Side-chain requirements for a minibinder against a DUF4248 protein

An arginine on a loop, able both to pair with acids and to pack against nonpolar groups, marks a basic site on the target, a DUF4248 domain-containing protein from Bacteroidales. The binder is a helical minibinder of 94 residues. All structures and changes in binding described here come from computation, not from measurement.

Target sequence: MYTNVHSANNYQANLSNRSYGFKELAVLYFPNIAPASASIRLKQWIKDDVELLGSLEETNYHLSNRILTPKQRDLITTTFGSPF

Starting design: SSVEDAIDDMEDFIDDLEEDIESMSADEMIKYIKAASADFIEIQKDPEIKKILKELFDELLEKEPKSPKEAKKLLKKVEKKFVKEILAMEAKKS

Folding the sequences together gives this model.
Amino acid sequence: MYTNVHSANNYQANLSNRSYGFKELAVLYFPNIAPASASIRLKQWIKDDVELLGSLEETNYHLSNRILTPKQRDLITTTFGSPF
Amino acid sequence: SSVEDAIDDMEDFIDDLEEDIESMSADEMIKYIKAASADFIEIQKDPEIKKILKELFDELLEKEPKSPKEAKKLLKKVEKKFVKEILAMEAKKS
């Protein structure tokens, strides 16, 4: 019997090289409020950080995007610290 | 522009609400919209925009939508009314 293979091999557990939902990431930073409210807060953080917003725009990011590429996610988490 | 930003923020917020309520019961949905709209209103800096948003979301909540489908129709109406009100407000300032 291998360890907890079931939970480790769940389709939902493959996070390392996939696109992420913007709201999915926002909820990690702001876990105790409504998910829609979390999105608002993370967008405000991004808007207030001119260097980060510029870096994101170079990757074709727009504030209305609902999906983040791994690079876009990494730019955000490097700037604000890992929410994990 | 600040008008364009407010419209974009509202459209994004409405899309988030529509997505989030899809799996909720009617009671959960009403509580969620009430809490999230209060947060969205609170972050607005312009008191006239706060007033417009409060009136629009209060109107939606008074209708007591019974399903996500009903609520989504009302949310789209709120979005359209907001855009119209914001553009009218901007036109009066010029």

The arginine, Arg66, shares the target surface with Lys23, Lys43 and Lys47, and acids on binder helix 1 initially form salt bridges with them. Helices 1 and 2 together cover the target's nonpolar Ala34, Pro35, Ala36 and Ile40. Mutations always refer to the binder.

Round 1. D15E+E19Y alters helix 1, where Asp15 grazes target Arg66 and Glu19 pairs with Lys23 and Arg66. The combination is predicted to be damaging and is discarded. Glu15 packs and pairs with Arg66, but Tyr19 only brushes Lys23. Losing the Glu19 bridges probably outweighs the new contacts, although neither mutation is tested alone.

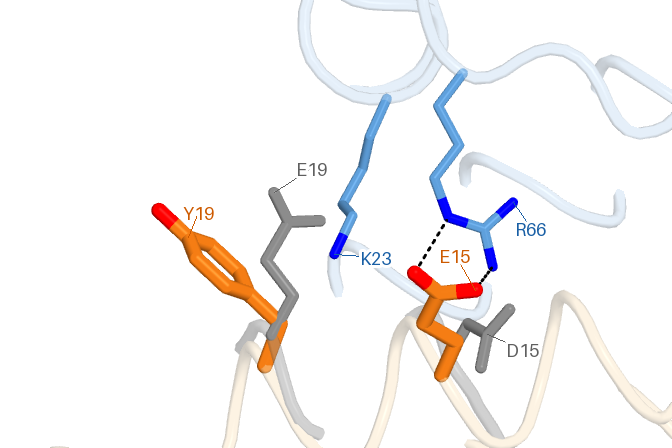
D15E+E19Y beside target Lys23 and Arg66, with old side chains in gray, new ones in orange and target residues in blue. Each close-up shows one of several predicted models, with close polar atoms joined by dashes; the description keeps to bonds found in a majority of the models.

Round 2. F13Q replaces a helix 1 ring that rests on target Ala36 and Ile40. The variant is inferior by the score. Gln13 scarcely reaches either residue, suggesting that a flexible, polar amide covers this hydrophobic patch poorly.

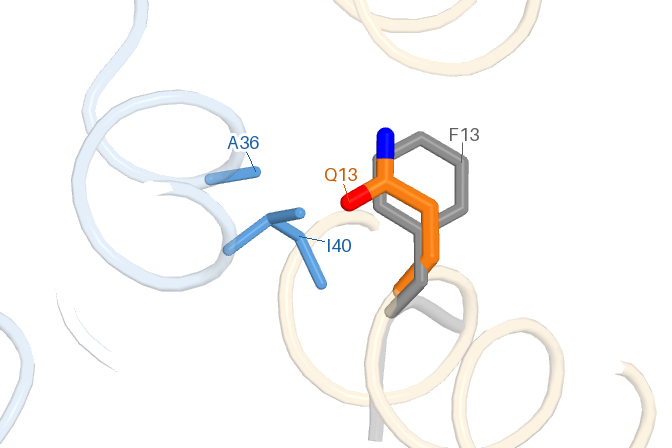
F13Q with target Ala36 and Ile40.

Round 3. D20S changes a helix 1 aspartate that packs and pairs with target Lys23 and hydrogen-bonds to the backbone of target Ala36. A large predicted loss follows. Ser20 cannot be placed reliably, but a short, neutral side chain presumably cannot serve both the lysine and the backbone as the carboxylate does.

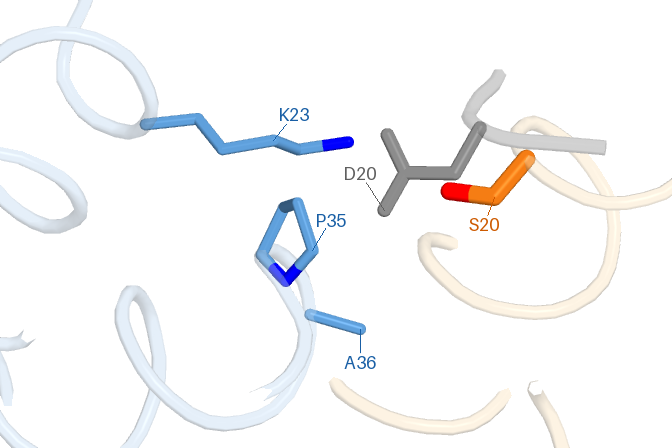
D20S with target Lys23, Pro35 and Ala36.

Round 4. M29A+I43V shortens Met29, which has no stable target contact, and Ile43, which lies against target Ile40, both on helix 2. The pair is predicted to be advantageous and becomes the running best. Val43 still meets Ile40, and Ala29 remains out of contact. Binder Tyr32 gains packing against target Ala36, while Asp16 loses its hydrogen bond to target Ser39. A smaller side chain may let helix 2 settle better, but the credit cannot be divided.

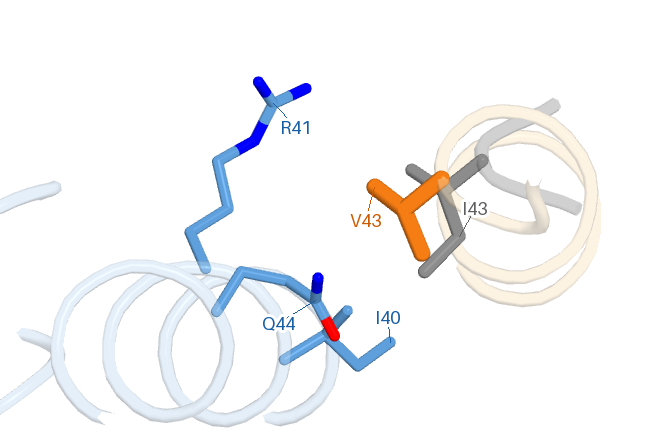
I43V with target Ile40, Arg41 and Gln44.

Round 5. Y32E puts an acid in place of the helix 2 tyrosine that spans target Ala34, Pro35 and Ala36 and hydrogen-bonds to the Ala36 backbone. It is predicted to be severely damaging. Glu32 keeps only glancing contact with Ala34 and Pro35. Although the site is basic overall, this part appears to need a broad ring with a hydrogen-bonding tip.

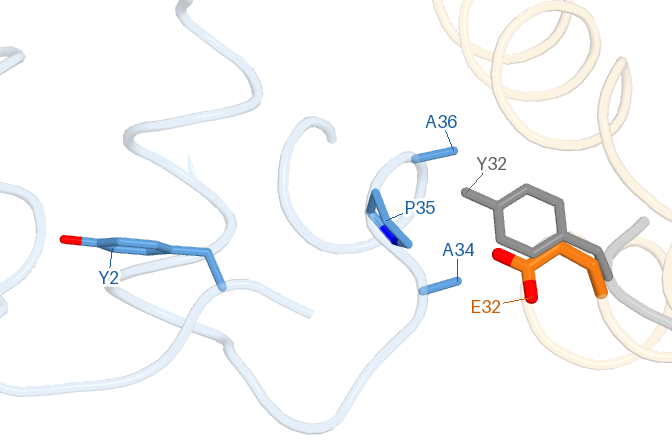
Y32E with target Tyr2, Ala34, Pro35 and Ala36.

Round 6. D5E+D15L+L61F involves Asp5 on helix 1 and Leu61 on helix 3, neither in steady contact, and Asp15 at the edge of target Arg66. Superior by the score, the variant becomes the running best. Glu5 reaches target Lys47 in a salt bridge, Leu15 lies along Arg66, and Phe61 stays off the interface. Binder Asp9 also gains a bridge to target Lys43, and Asp12 trades its hydrogen bond with target Ser64 for bonds to Arg66. Longer reach and added packing are plausible causes, though neither is isolated.

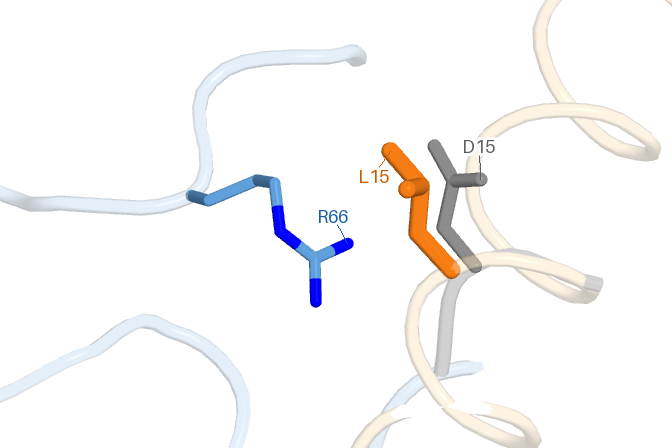
D15L with target Arg66.

Round 7. V43W enlarges the helix 2 valine, which now sits against target Ile40 and Gln44. The predicted loss is large. Trp43 touches the same residues, so its own contacts do not explain the result. Binder Tyr32, however, loses its packing against target Ala36, which suggests that the bulky indole disturbs the seating of helix 2.

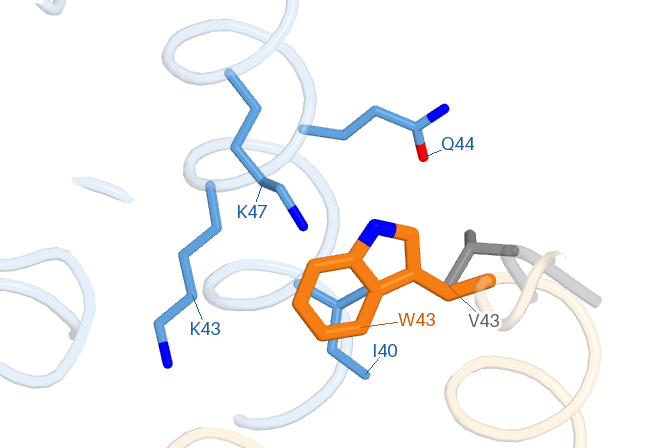
V43W with target Ile40, Lys43, Gln44 and Lys47.

Round 8. D12N neutralizes a helix 1 aspartate that pairs with target Lys43 and Arg66 and has a backbone hydrogen bond to the latter. The result is a predicted gain, and Asn12 joins the running best. It gives up the salt bridges but keeps the backbone bond, adds packing and hydrogen bonding with Arg66, and bonds to the backbone of target Ser64. An amide donates hydrogen bonds as well as accepting them, which probably suits this loop better than another negative charge.

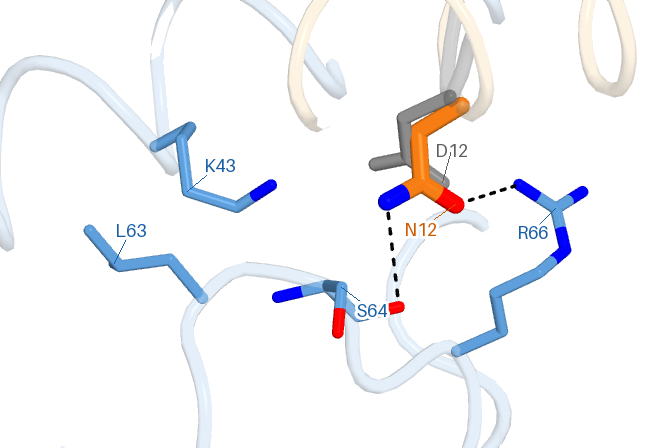
D12N with target Lys43, Leu63, Ser64 and Arg66.

Round 9. I49V+E79T changes residues on helices 3 and 4 that have no lasting target contact. The pair is predicted to be tolerated, without benefit, and is not retained. Both new residues stay off the interface, and a new contact between binder Glu5 and target Leu63 makes no evident difference.

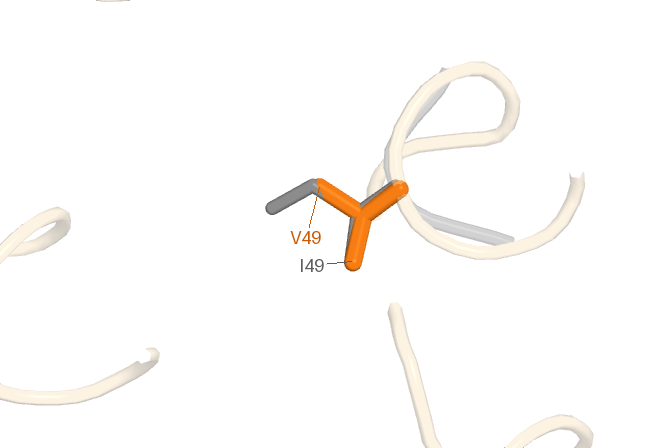
I49V, with no target residue near enough to be drawn.

Round 10. E55D shortens a helix 3 acid that does not engage the target. The variant is about level by the score, so the running best stands. Asp55 likewise finds no partner, and an unchanged charge outside the interface would be expected to matter little.

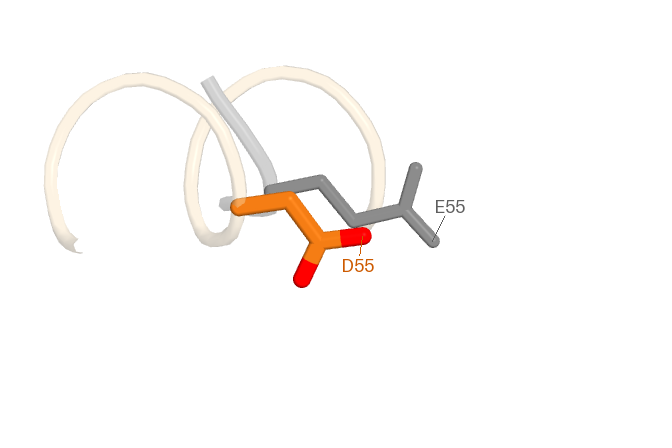
E55D, with no target residue within drawing range.

Round 11. D39E lengthens the helix 2 aspartate that packs against and hydrogen-bonds to target Ser37. It is predicted to be damaging. Glu39 keeps the packing and gains a salt bridge to target Arg41, but the hydrogen bond disappears. The shorter acid apparently positions its carboxylate for Ser37 in a way that an exposed ion pair cannot replace.

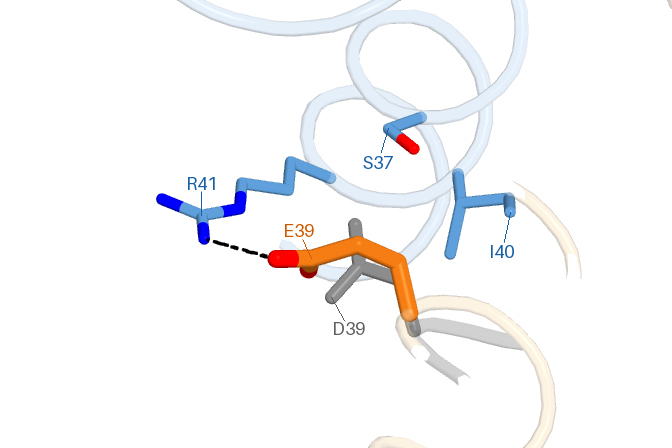
D39E with target Ser37, Ile40 and Arg41.

Round 12. L17F+D39H replaces helix 1 Leu17, which grazes target Ala36, and Asp39, the partner of target Ser37. The variant is far inferior by the score. Phe17 presses on Ala36, and His39 hydrogen-bonds to target Ser37 and Arg41. However, binder Asp20 loses its hydrogen bond to Ala36, and Tyr32 its packing there. Crowding by the new ring may be responsible, as may the loss of charge at position 39.

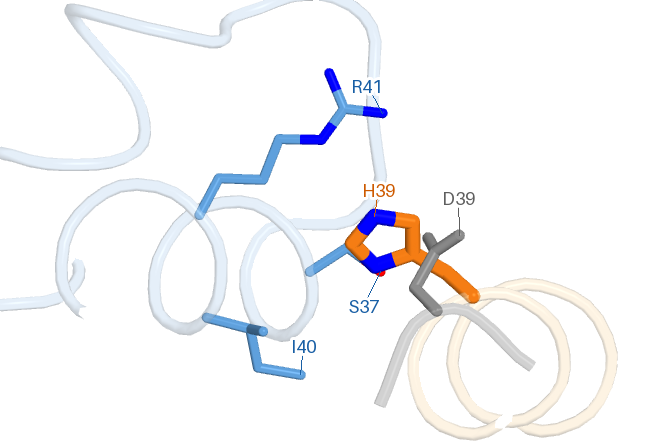
D39H with target Ser37, Ile40 and Arg41.

Round 13. D8F+E19L substitutes hydrophobic residues on helix 1 for Asp8, which rests on target Ser64, and Glu19, which bridges to target Lys23 and Arg66. This brings a large predicted loss. Phe8 finds no stable contact, Leu19 merely brushes Arg66, and binder Asn12 loses part of its hold on the target loop. As in round 1, removal of the Glu19 bridges is a likely cause, though the accompanying mutation may contribute.

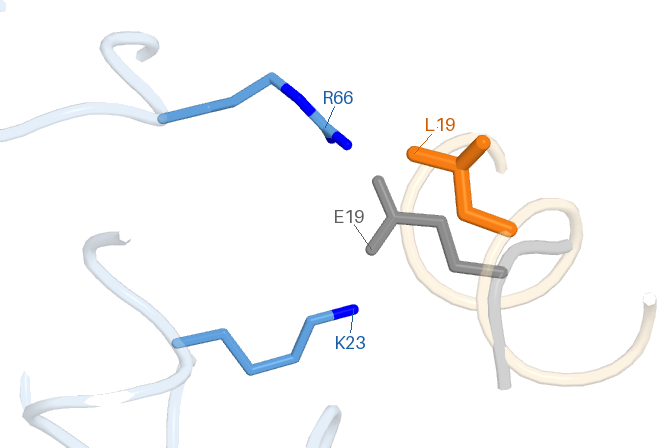
E19L with target Lys23 and Arg66.

Round 14. A6L enlarges a helix 1 alanine with no regular target partner. Predicted binding is essentially unchanged, and the mutation is left behind. Leu6 makes no steady contact either, so its extra surface seems to go unused.

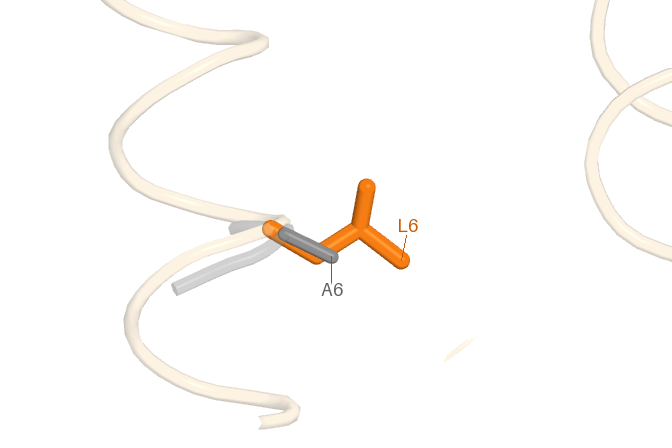
A6L, with no target residue close enough to show.

Round 15. I86M exchanges a helix 4 isoleucine that lies outside the interface. It is predicted to be tolerated but does not displace the running best. Met86 also stays clear of the target, and probably fills much the same hydrophobic role.

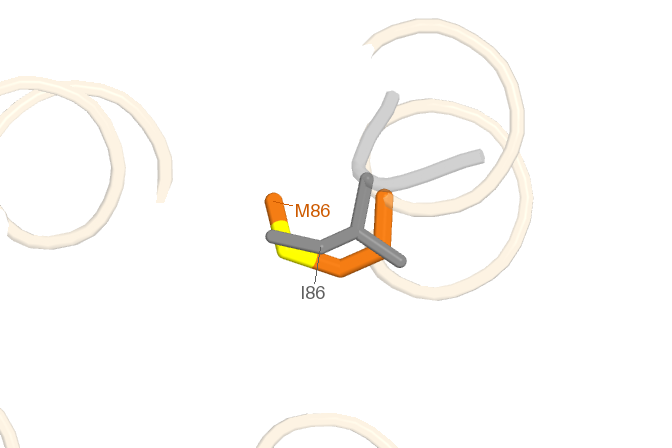
I86M, with no target residue near enough to appear.

Round 16. E4Q+E11R+A36V alters Glu4 and Glu11 on helix 1, both without steady contacts, and the binder's own Ala36 on helix 2, which lightly touches target Ala36, Ser37 and Ile40. There is no clear predicted gain or loss, and the set is not kept. Gln4 and Arg11 remain unengaged. Val36 packs against target Ala36, but binder Phe13 loses its packing there, as does Asp39 against target Ser37, so the effects may cancel.

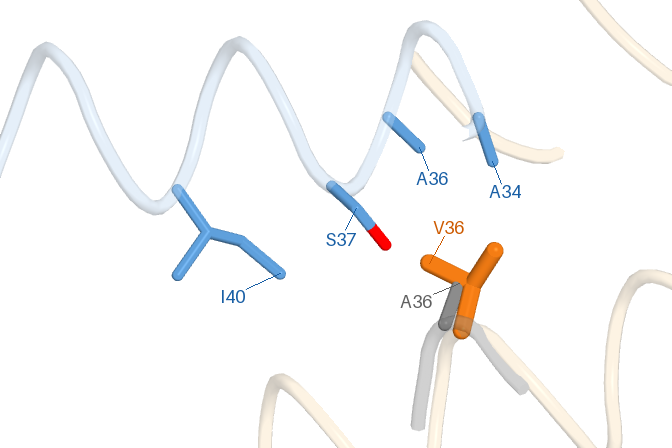
A36V with target Ala34, Ala36, Ser37 and Ile40.

Round 17. L17A+D39E trims Leu17, at the margin of target Ala36, and extends Asp39, which bonds to target Ser37. The pair is predicted to be strongly damaging. Ala17 remains marginal, and Glu39 again exchanges the hydrogen bond for a bridge to target Arg41. Binder Asn12 loses its backbone bond to target Arg66, and Tyr32 its packing against target Ala36. Because D39E alone costs less, L17A appears to add harm, perhaps by removing support between the binder's helices.

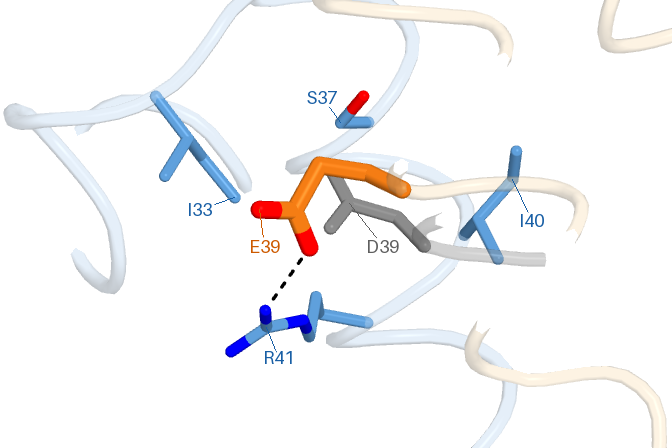
D39E with target Ile33, Ser37, Ile40 and Arg41.

The best design overall is that of round 8, carrying D5E+D12N+D15L+M29A+I43V+L61F. It is far superior to the start by the score, and its interface is modelled with confidence.

Final design: SSVEEAIDDMENFILDLEEDIESMSADEAIKYIKAASADFIEVQKDPEIKKILKELFDELFEKEPKSPKEAKKLLKKVEKKFVKEILAMEAKKS

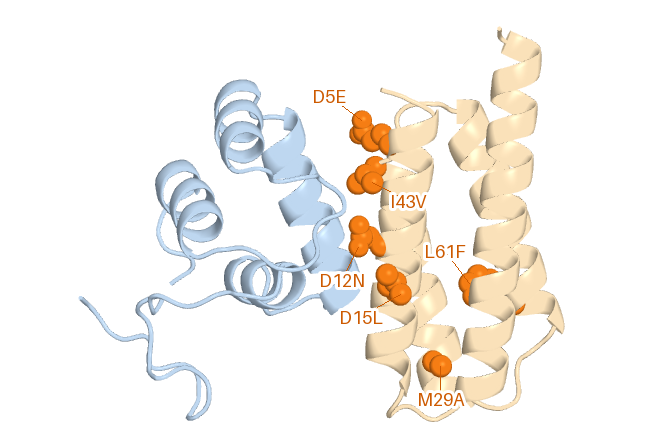
The final complex, with the target in pale blue, the binder in pale orange and side chains that differ from the start as orange spheres.

The predictions favor a binder whose helix 1 presents Glu5 and Asp9 to target Lys47, Asp16 and Glu19 to Lys23 and Arg66, and Asp20 to Lys23 and the Ala36 backbone. Against the target's Ser64 and Arg66 loop they prefer a neutral amide at position 12, flanked in the best design by Asp8 and Leu15. The nonpolar patch is covered by binder Phe13, Tyr32 and Phe40 with a compact hydrophobic residue at 43, while a short acid at 39 suits target Ser37. The changes to avoid are polar replacements for the rings at 13 and 32, removal of the acid at 20 and probably at 19, a longer acid at 39, great bulk at 43 and, less certainly, resizing Leu17. Conservative changes away from the interface offer little predicted benefit on their own.